# Fitting an antibody Fv to a DUF2188 domain-containing protein

The site on this DUF2188 domain-containing protein posed a mixed chemical problem: an exposed hydrophobic loop lay between a helix and strands bearing charges of both signs. A binder had to cover the nonpolar side chains while accommodating their polar neighbors. All structures and effects on binding described here were computed, and none was measured.

Target sequence: MSIFATITDLSSGEVIERLGPFESATEGRTACAKAAGAVLMWQRAGYSWEAKEGGRVYQVPRDTVLEPEQE

Starting Fv: VH: QVQLQQSGAEVKKPGESLKISCKGSGYTFTSYFIGWVRQMPGKGLEWMGIIRPRDSETRYSPSFQGQVTISADKSISTAYMQWSSLKASDTAMYYCARIFGAGFPPRGDDDDDSAIIWGQGTMVTVSS VL: DIQMTQSPSTLSASVGDRVTITCRASQSIDIQLAWYQQKPGKAPKLLIYQASTLDSGVPSRFSGSESGTEFTLTISSLQPDDFATYYCQQLYDQPFTFGQGTKLEIK

Predicted starting complex, target first:
């Protein structure tokens, strides 16, 4: 399974960077903390882990998230 | 050498306030979380909550929300736990710990420090 | 909250024995589990983090493994220094809950 983390500017909503691929959400969250230069306070947000720090939003899909079926 | 030095043992009466401290040394204090753990006499470990000293963002275990206040002063590399009105049931050993939170720790291969460092504990006794 | 169920509560063993202690999570926690050793009057000491990674300076007789939501701490050949209480803790999602502990006693 390939997971990509997304770094977004909090004020503008623009994507700054994508990190990956990762084999797990754990690897994704670790990479985000390294990119932030700080420990991150993660919270569940729908199908993702989400953390805010330094004016940025870090998002990592959860390992068990299934894509919604489209009709 | 990474160390967490906690304040000394406390003997208090119900209704009194208390603030205990946890001072970090030997590392960049703002790079890690400080977590707090309670251990009542003869009992197991209980997670109380966590703080990021960099910006003082905190999270509490639901059992401790509104019961204690966790804070930090990053200018002196110190985290705190406070009670506004102690109860006899607050009698316990209180530990602080340096943790990375969820995810892999950002450590190098030759890092001699433990991934999670504990303070020595502060014994708090609350009795009439 | 994620519940960590640790077993057994007490374990009697002799020097040289192979010992296993188990923690089960109430939901998936990936590999985000730590094992601690605690001796009376002392702070816990980290043994293993991320289910199977040995912490710096921990003897190689300690190992950790996982299968689904079940996590195991193994001591391959028990030494006198290993008689202590052992705790697991999940670090997957807050609050970062502990198991209730396993007291390892001399037989």
């Amino acid at each position: 399974m390939s997971i990509f983390a997304t770094i977004t500017d909090l004020s503008s909503g623009e994507v700054i960077e994508r990190l990956g691929p990762f084999e797990s959400a754990t690897e994704g969250r670790t990479a985000c903390a390294k990119a932030a230069g700080a420990v991150l306070m993660w919270q569940r947000a729908g199908y993702s882990w989400e953390a805010k720090e330094g004016g940025r939003v870090y998002q990592v899909p959860r390992d068990t998230v299934l894509e919604p079926e489209q009709e | 050498q990474v160390q967490l030095q906690q304040s000394g043992a406390e003997v208090k009466k119900p209704g009194e306030s208390l603030k205990i401290s946890c001072k970090g040394s030997g590392y960049t204090f703002t790079s890690y979380f400080i977590g707090w753990v309670r251990q009542m006499p003869g009992k197991g470990l209980e997670w109380m909550g966590i703080i990021r000293p960099r910006d003082s963002e905190t999270r509490y275990s639901p059992s401790f929300q509104g019961q204690v206040t966790i804070s930090a002063d990053k200018s002196i590399s110190t985290a705190y736990m406070q009670w506004s009105s102690l109860k006899a049931s607050d009698t316990a050993m209180y530990y602080c710990a340096r943790i990375f939170g969820a995810g892999f720790p950002p450590r190098g291969d030759d890092d001699d420090d433990s991934a999670i460092i504990w303070g020595q504990g502060t014994m708090v006794t609350v009795s009439s | 909250d994620i519940q960590m169920t640790q077993s057994p509560s007490t374990l009697s063993a002799s020097v040289g024995d192979r010992v296993t202690i188990t923690c089960r999570a109430s939901q998936s926690i990936d590999i985000q589990l730590a094992w601690y050793q605690q001796k009376p009057g002392k702070a816990p000491k980290l043994l293993i983090y991320q289910a199977s990674t040995l912490d710096s300076g921990v003897p190689s007789r300690f190992s950790g493994s996982e299968s689904g939501t079940e996590f195991t701490l193994t001591i391959s050949s028990l030494q006198p220094d290993d008689f202590a209480t052992y705790y697991c803790q999940q670090l997957y999602d807050q609050p970062f809950t502990f198991g209730q502990g396993t007291k390892l006693e001399i037989k």

Numbering is sequential along each chain; binder residues are marked heavy or light, and all others belong to the target. Initially, heavy Phe33 lay across Val39, Leu40 and Met41, while heavy Ile50, Glu57 and Arg59 surrounded the methionine. The light chain reached Thr26, Arg29, Arg44 and Trp49. Each step modified the best design so far.

## The heavy-chain loops around Val39

Computationally, the binder carrying heavy Arg52→Lys bound more favorably than the starting design. The arginine had hydrogen-bonded to the Val39 backbone. Lysine still rested against Val39, but bonded to the backbone of target Lys52 and formed a salt bridge with Glu53. That pairing probably outweighed the new proximity of acidic heavy Asp55 to Glu53. The change was kept.

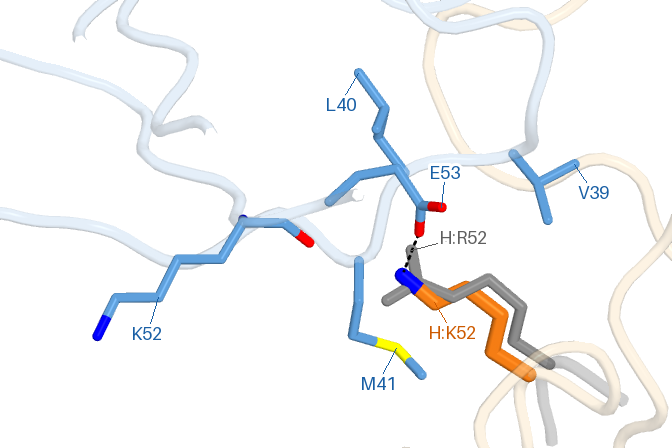
Heavy Arg52→Lys, with the old side chain gray, the new one orange, and target Val39, Lys52 and Glu53 blue. Throughout, dashed lines are the polar contacts of just the one model drawn; some don't hold up in repeat predictions, and the text doesn't count them.

For heavy Phe104→Trp/light Asp93→His, predicted binding was greatly weakened. Heavy Phe104 had lain against Ala33 and Val39, whereas tryptophan settled on Thr30. Histidine stayed against Arg44 and Trp49 but lost the aspartate's salt bridge to Arg44. Either change could have been responsible, and both were dropped.

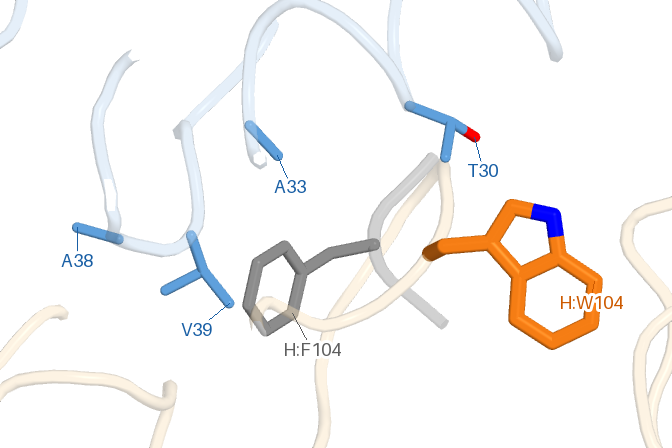
Heavy Phe104→Trp with target Thr30, Ala33 and Val39.

With heavy Phe104→Tyr/light Gln32→Glu/light Gln94→Ile, modelled affinity improved over the best design so far. Isoleucine packed against Met41, which glutamine had only grazed, a plausible hydrophobic gain. The tyrosine and glutamate made lighter contacts than their predecessors, while heavy Ser31 gained a backbone hydrogen bond with Val39 and heavy Ala102 met Arg29. The contributions could not be separated, and all three changes were carried forward.

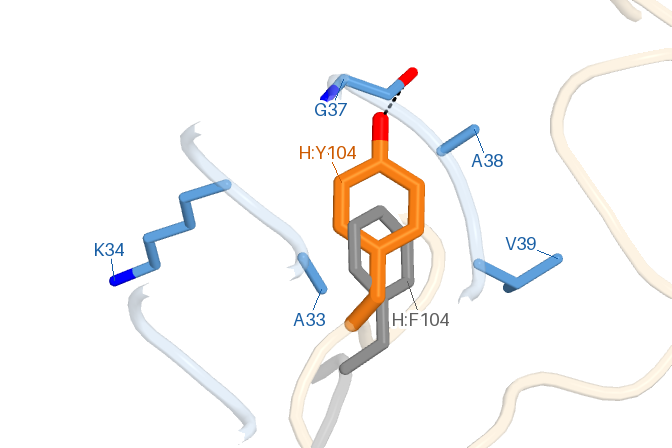
Heavy Phe104→Tyr with target Ala33, Lys34 and Val39.

Heavy Arg54→Leu, placed in this design, seemed inconsequential for predicted binding and was not kept. A salt bridge with Glu53 gave way to glancing contact with Ala38 and Glu53. The bridge was perhaps dispensable because heavy Lys52 already paired with that carboxylate.

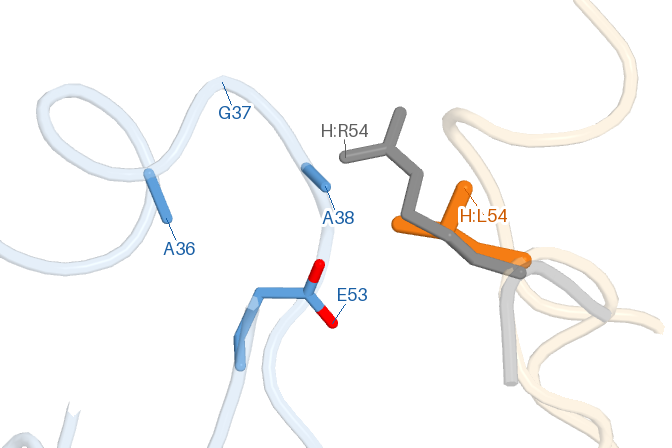
Heavy Arg54→Leu with target Ala38 and Glu53.

## The polar rim and the Met41 patch

The binder carrying light Asp30→His was computed to bind comparably to the best design so far, which stayed in place. Histidine removed a negative charge near Asp63 but gave up a hydrogen bond to Thr26, and the effects may have cancelled.

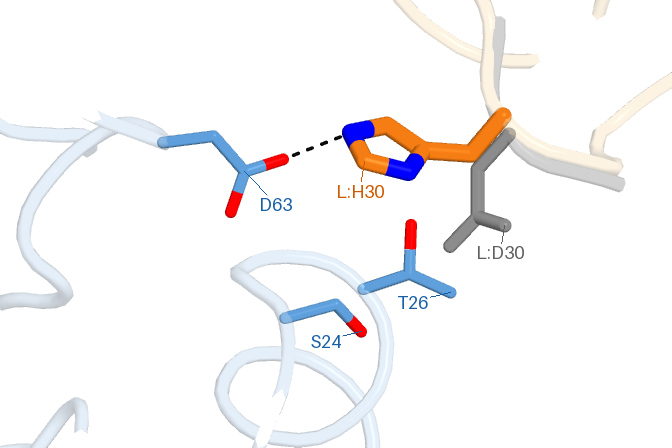
Light Asp30→His with target Ser24, Thr26 and Asp63.

For heavy Asp55→Tyr/heavy Ile99→Ser/heavy Ala102→Ser, the binding prediction was essentially unchanged. Tyrosine removed the like charge beside Glu53, heavy residue 99 still only brushed Val39, and heavy residue 102 loosened against Arg29. Any electrostatic relief was apparently small or offset, and the set was left behind.

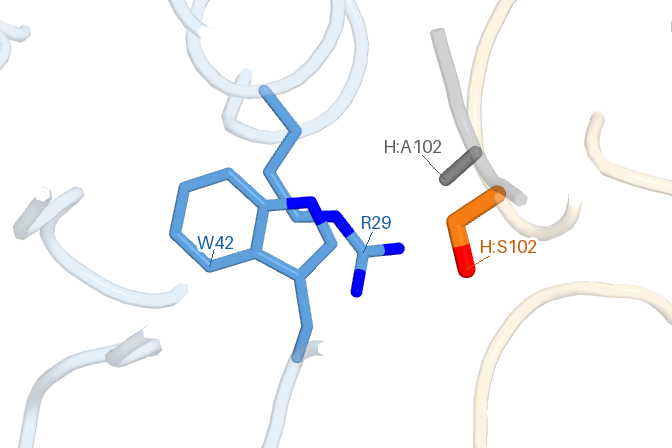
Heavy Ala102→Ser with target Arg29 and Trp42.

With heavy Phe33→Ser/heavy Arg59→Thr/heavy Tyr104→Ser, expected affinity diminished. Heavy Ser33 scarcely reached the loop that the ring had covered, and threonine relinquished the packing on Met41 and the hydrogen bond to Gln43. Heavy Ser104 gained a backbone hydrogen bond to Thr30, but uncovering the hydrophobic patch probably cost more. None was retained.

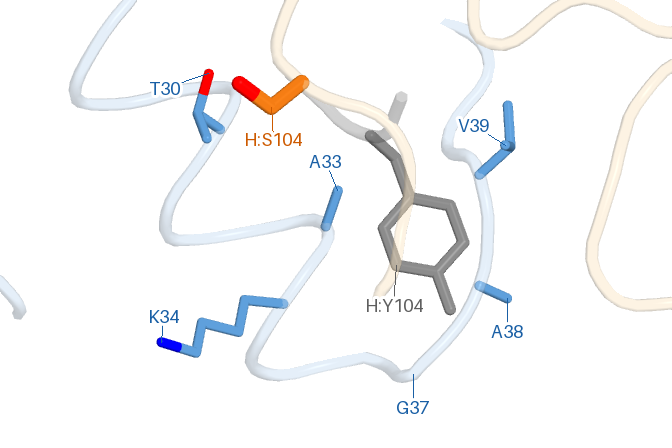
Heavy Tyr104→Ser with target Thr30, Ala33 and Lys34.

Heavy Phe33→Tyr appeared unfavorable to modelled binding and was discarded. The ring still covered Val39, Leu40 and Met41, and added a hydrogen bond to the Leu40 backbone, so the contacts did not explain the loss. Stripping water from the hydroxyl may have cost more than the bond repaid.

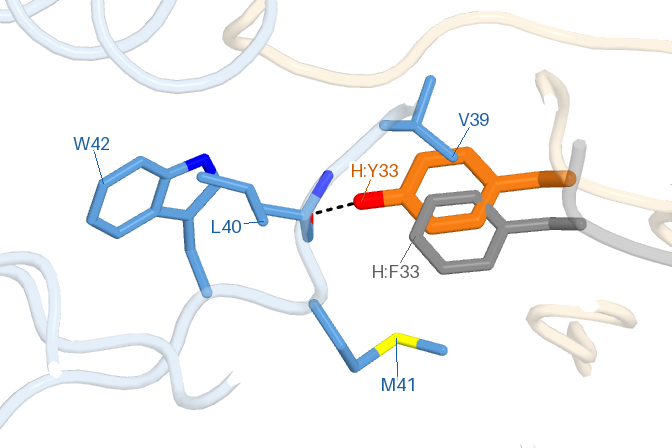
Heavy Phe33→Tyr with target Val39, Leu40 and Met41.

Computationally, the binder carrying heavy Ile50→Lys/light Glu32→Tyr bound far less favorably and was rejected. Isoleucine had rested on Met41 and glutamate had skimmed Thr26, but the variant could not be placed reliably on the target. A charge introduced beside the methionine was one possible cause, and the bulkier tyrosine another.

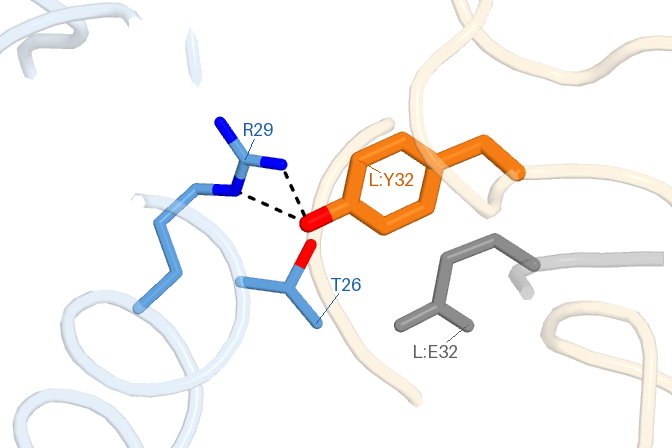
Light Glu32→Tyr with target Thr26 and Arg29.

## Light residue 30 and the surrounding loops

For heavy Ser31→Leu/light Asp30→His, predicted binding stayed about level. Leucine lost the backbone hydrogen bond with Val39, while histidine traded the aspartate's bond to Thr26 for one to Asp63. Gains and losses seemingly balanced, and neither change was adopted.

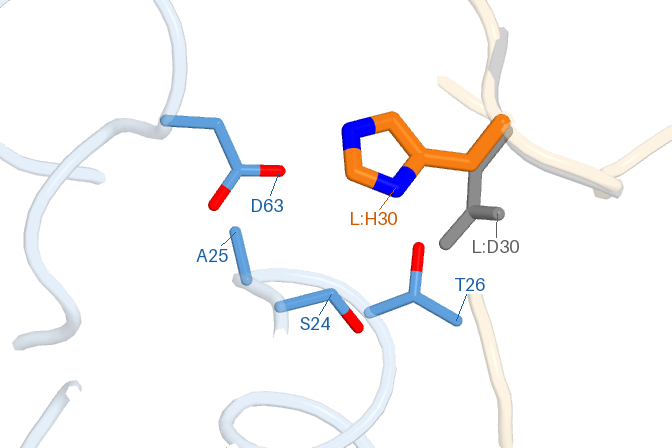
Light Asp30→His with target Ser24, Ala25, Thr26 and Asp63.

With heavy Arg54→Phe/light Asp30→Asn/light Tyr92→Lys, computed affinity fell sharply, and the set was dropped. No dependable arrangement of the complex emerged. The replaced arginine had paired with Glu53 and the aspartate had bonded to Thr26, but both had proved replaceable. Suspicion therefore fell on losing light Tyr92, which had leaned on Trp49 and bonded through its backbone to Arg29.

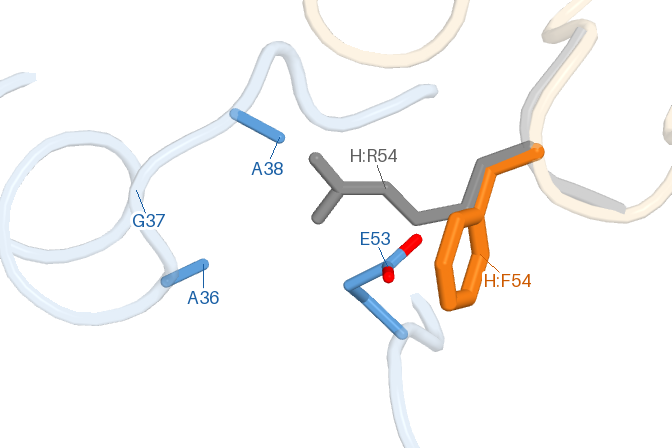
Heavy Arg54→Phe, laid onto the earlier design's pose, with target Gly37, Ala38 and Glu53.

Heavy Ser31→Phe/heavy Phe33→Ile/light Asp30→Phe seemed strongly unfavorable to predicted binding and went no further. Heavy Phe31 preserved the backbone bond with Val39, and light Phe30 lay on Ser24 and Thr26 without the former hydrogen bond. Heavy Ile33 missed Leu40, and light Ile94 came off Met41. Thinner coverage of the loop may have outweighed new polar contacts, including a salt bridge from light Glu32 to Arg29.

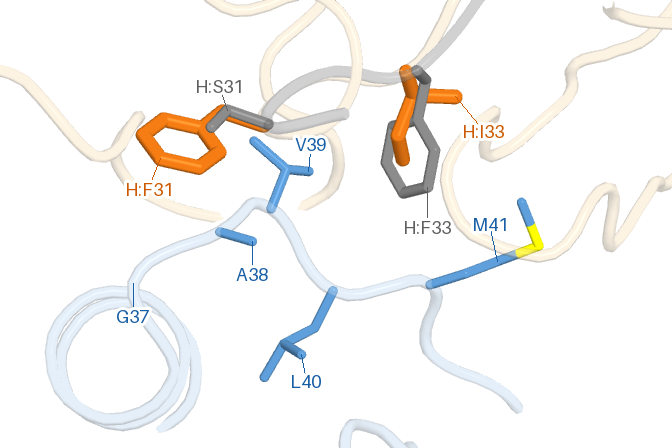
Heavy Ser31→Phe/heavy Phe33→Ile with target Val39, Leu40 and Met41.

The binder carrying heavy Ala102→Leu/light Asp30→Asn was computed to bind more favorably than the best design so far. Where alanine had packed on Arg29, leucine brushed along the helix at Thr26, Arg29, Thr30 and Ala33. Asparagine rested on Thr26 without the aspartate's hydrogen bond or its charge near Asp63. Meanwhile, light Glu32 formed a salt bridge with Arg29 and light Tyr92 packed against that arginine. This fuller engagement may have helped, although neither change was tested alone. Both were kept.

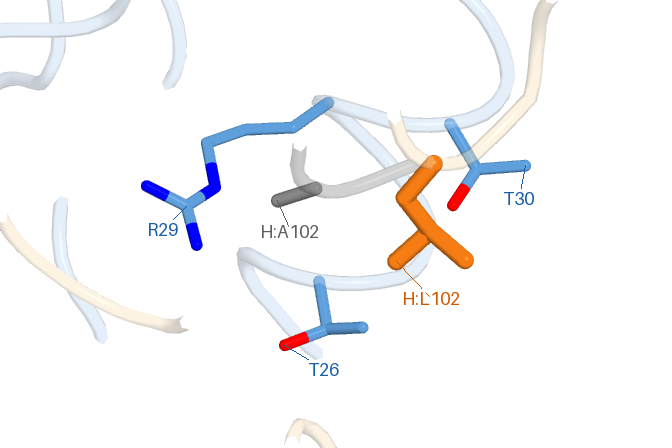
Heavy Ala102→Leu with target Thr26, Arg29 and Thr30.

## CDR-H3 and the target's strands

For heavy Gly101→Asp/light Ser28→Asn, predicted binding weakened. Aspartate pressed on Val39, which glycine had hardly reached, and hydrogen-bonded to Trp42; light residue 28 made no lasting contact in either form. However, light Glu32 lost its hold on Thr26 and Arg29, suggesting that a local gain had disturbed the interface elsewhere. The pair was set aside.

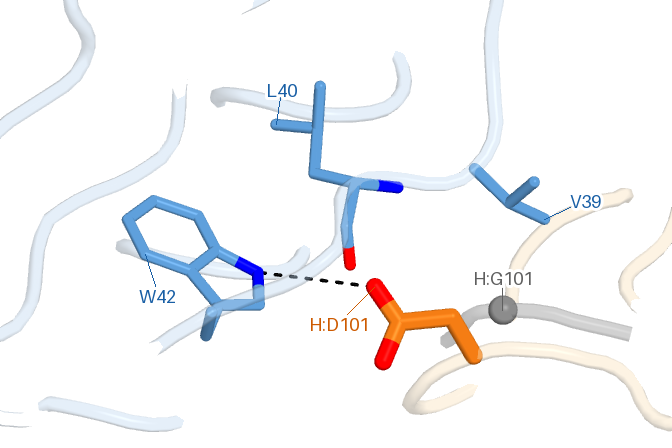
Heavy Gly101→Asp with target Val39, Leu40 and Trp42.

With heavy Tyr104→Ile, modelled affinity diminished greatly. In the best design so far, the tyrosine now lay against Ala33, Gly37, Ala38 and Val39 and hydrogen-bonded to the Gly37 backbone. Isoleucine met Thr30 instead, and light-chain packing on Arg29 and Met41 lapsed. The shorter, branched side chain probably could not span the junction of helix and loop, and tyrosine stayed.

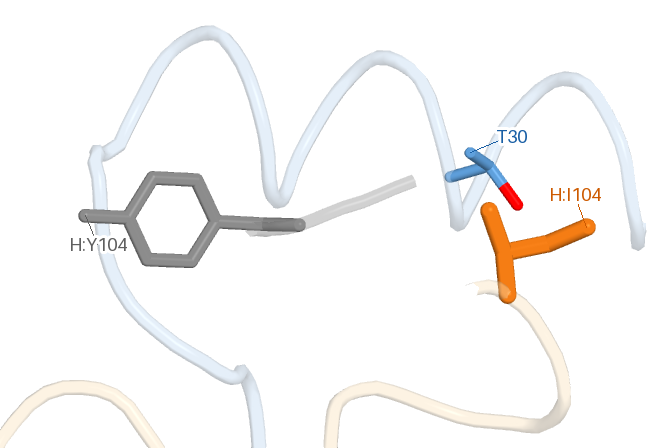
Heavy Tyr104→Ile with target Thr30, the old binder laid onto the new pose.

Heavy Arg59→Lys/light Tyr92→Lys appeared highly unfavorable to computed binding and was rejected. The arginine had engaged Met41 and Gln43, and the tyrosine Arg29 and Trp49. The variant's placement was too uncertain to reveal new contacts, as in the earlier step containing light Lys92.

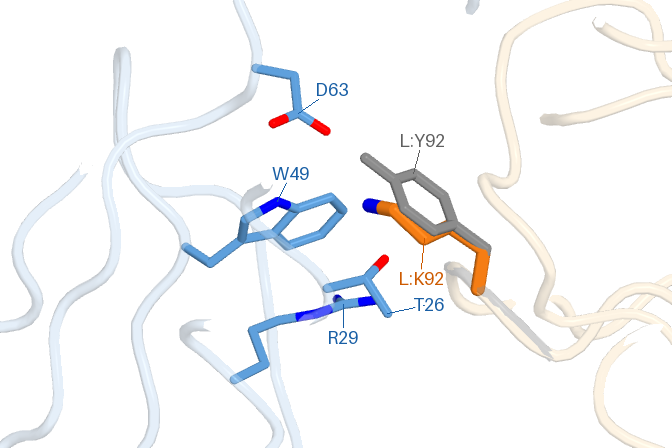
Light Tyr92→Lys, laid onto the earlier design's pose, with target Arg29 and Trp49.

Computationally, the binder carrying heavy Arg59→Lys alone bound far less favorably, and arginine was retained. Lysine reproduced the packing on Met41 and the hydrogen bond to Gln43, so its own contacts offered no explanation. Farther away, heavy Tyr104 released Gly37 and light Tyr92 stopped packing on Arg29, suggesting that the arginine helped set the geometry of the wider interface.

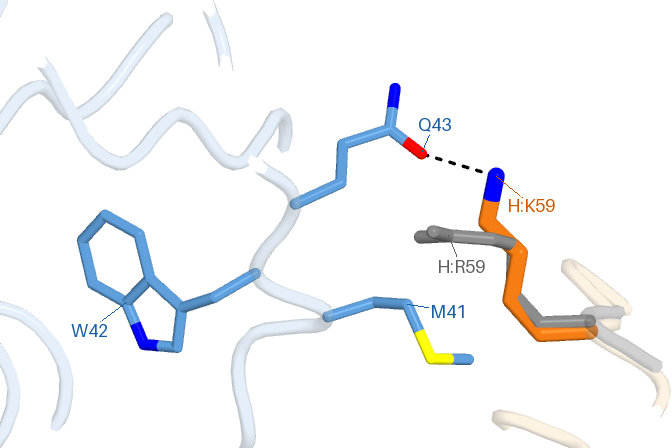
Heavy Arg59→Lys with target Met41, Trp42 and Gln43.

## The whole interface

The best design overall carried heavy Arg52→Lys/Ala102→Leu/Phe104→Tyr and light Asp30→Asn/Gln32→Glu/Gln94→Ile. It was predicted to bind far better than the start, through a confidently modelled interface.

Final Fv: VH: QVQLQQSGAEVKKPGESLKISCKGSGYTFTSYFIGWVRQMPGKGLEWMGIIKPRDSETRYSPSFQGQVTISADKSISTAYMQWSSLKASDTAMYYCARIFGLGYPPRGDDDDDSAIIWGQGTMVTVSS VL: DIQMTQSPSTLSASVGDRVTITCRASQSINIELAWYQQKPGKAPKLLIYQASTLDSGVPSRFSGSESGTEFTLTISSLQPDDFATYYCQQLYDIPFTFGQGTKLEIK

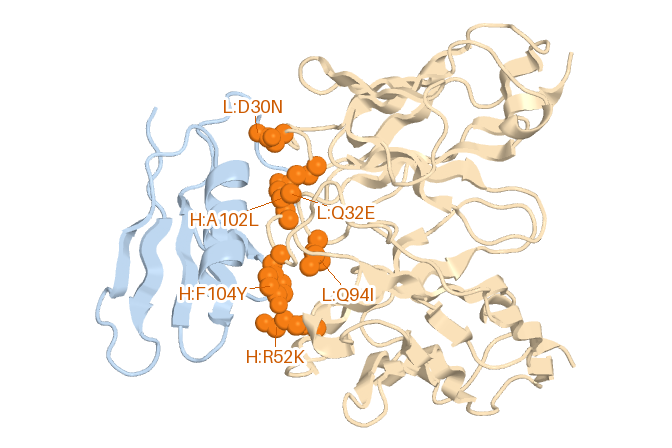
The final complex, with the target pale blue, the binder pale orange and side chains differing from the start as orange spheres.

The predictions favored close cover of the Val39–Met41 loop, with phenylalanine at heavy 33, isoleucine at heavy 50 and light 94, and specifically arginine at heavy 59. Beside that patch, they favored lysine at heavy 52 to pair with Glu53, and tyrosine at heavy 104 where helix met loop. In the preferred light chain, Glu32 and Asp93 faced target Arg29 and Arg44 with opposite charges, while aromatic light Tyr92 lay on Arg29 and Trp49. Neutral light Asn30 and nonpolar heavy Leu102 were favored as a pair, whereas heavy 31, 54, 55 and 99 tolerated some variation.

The predictions argued against adding a hydroxyl at heavy 33, isoleucine at heavy 104, or lysine at heavy 59. Less certainly, because the changes came in combinations, they disfavored smaller side chains at heavy 33, tryptophan or serine at heavy 104, losing the acid at light 93, and introducing charge at heavy 50, heavy 101 or light 92.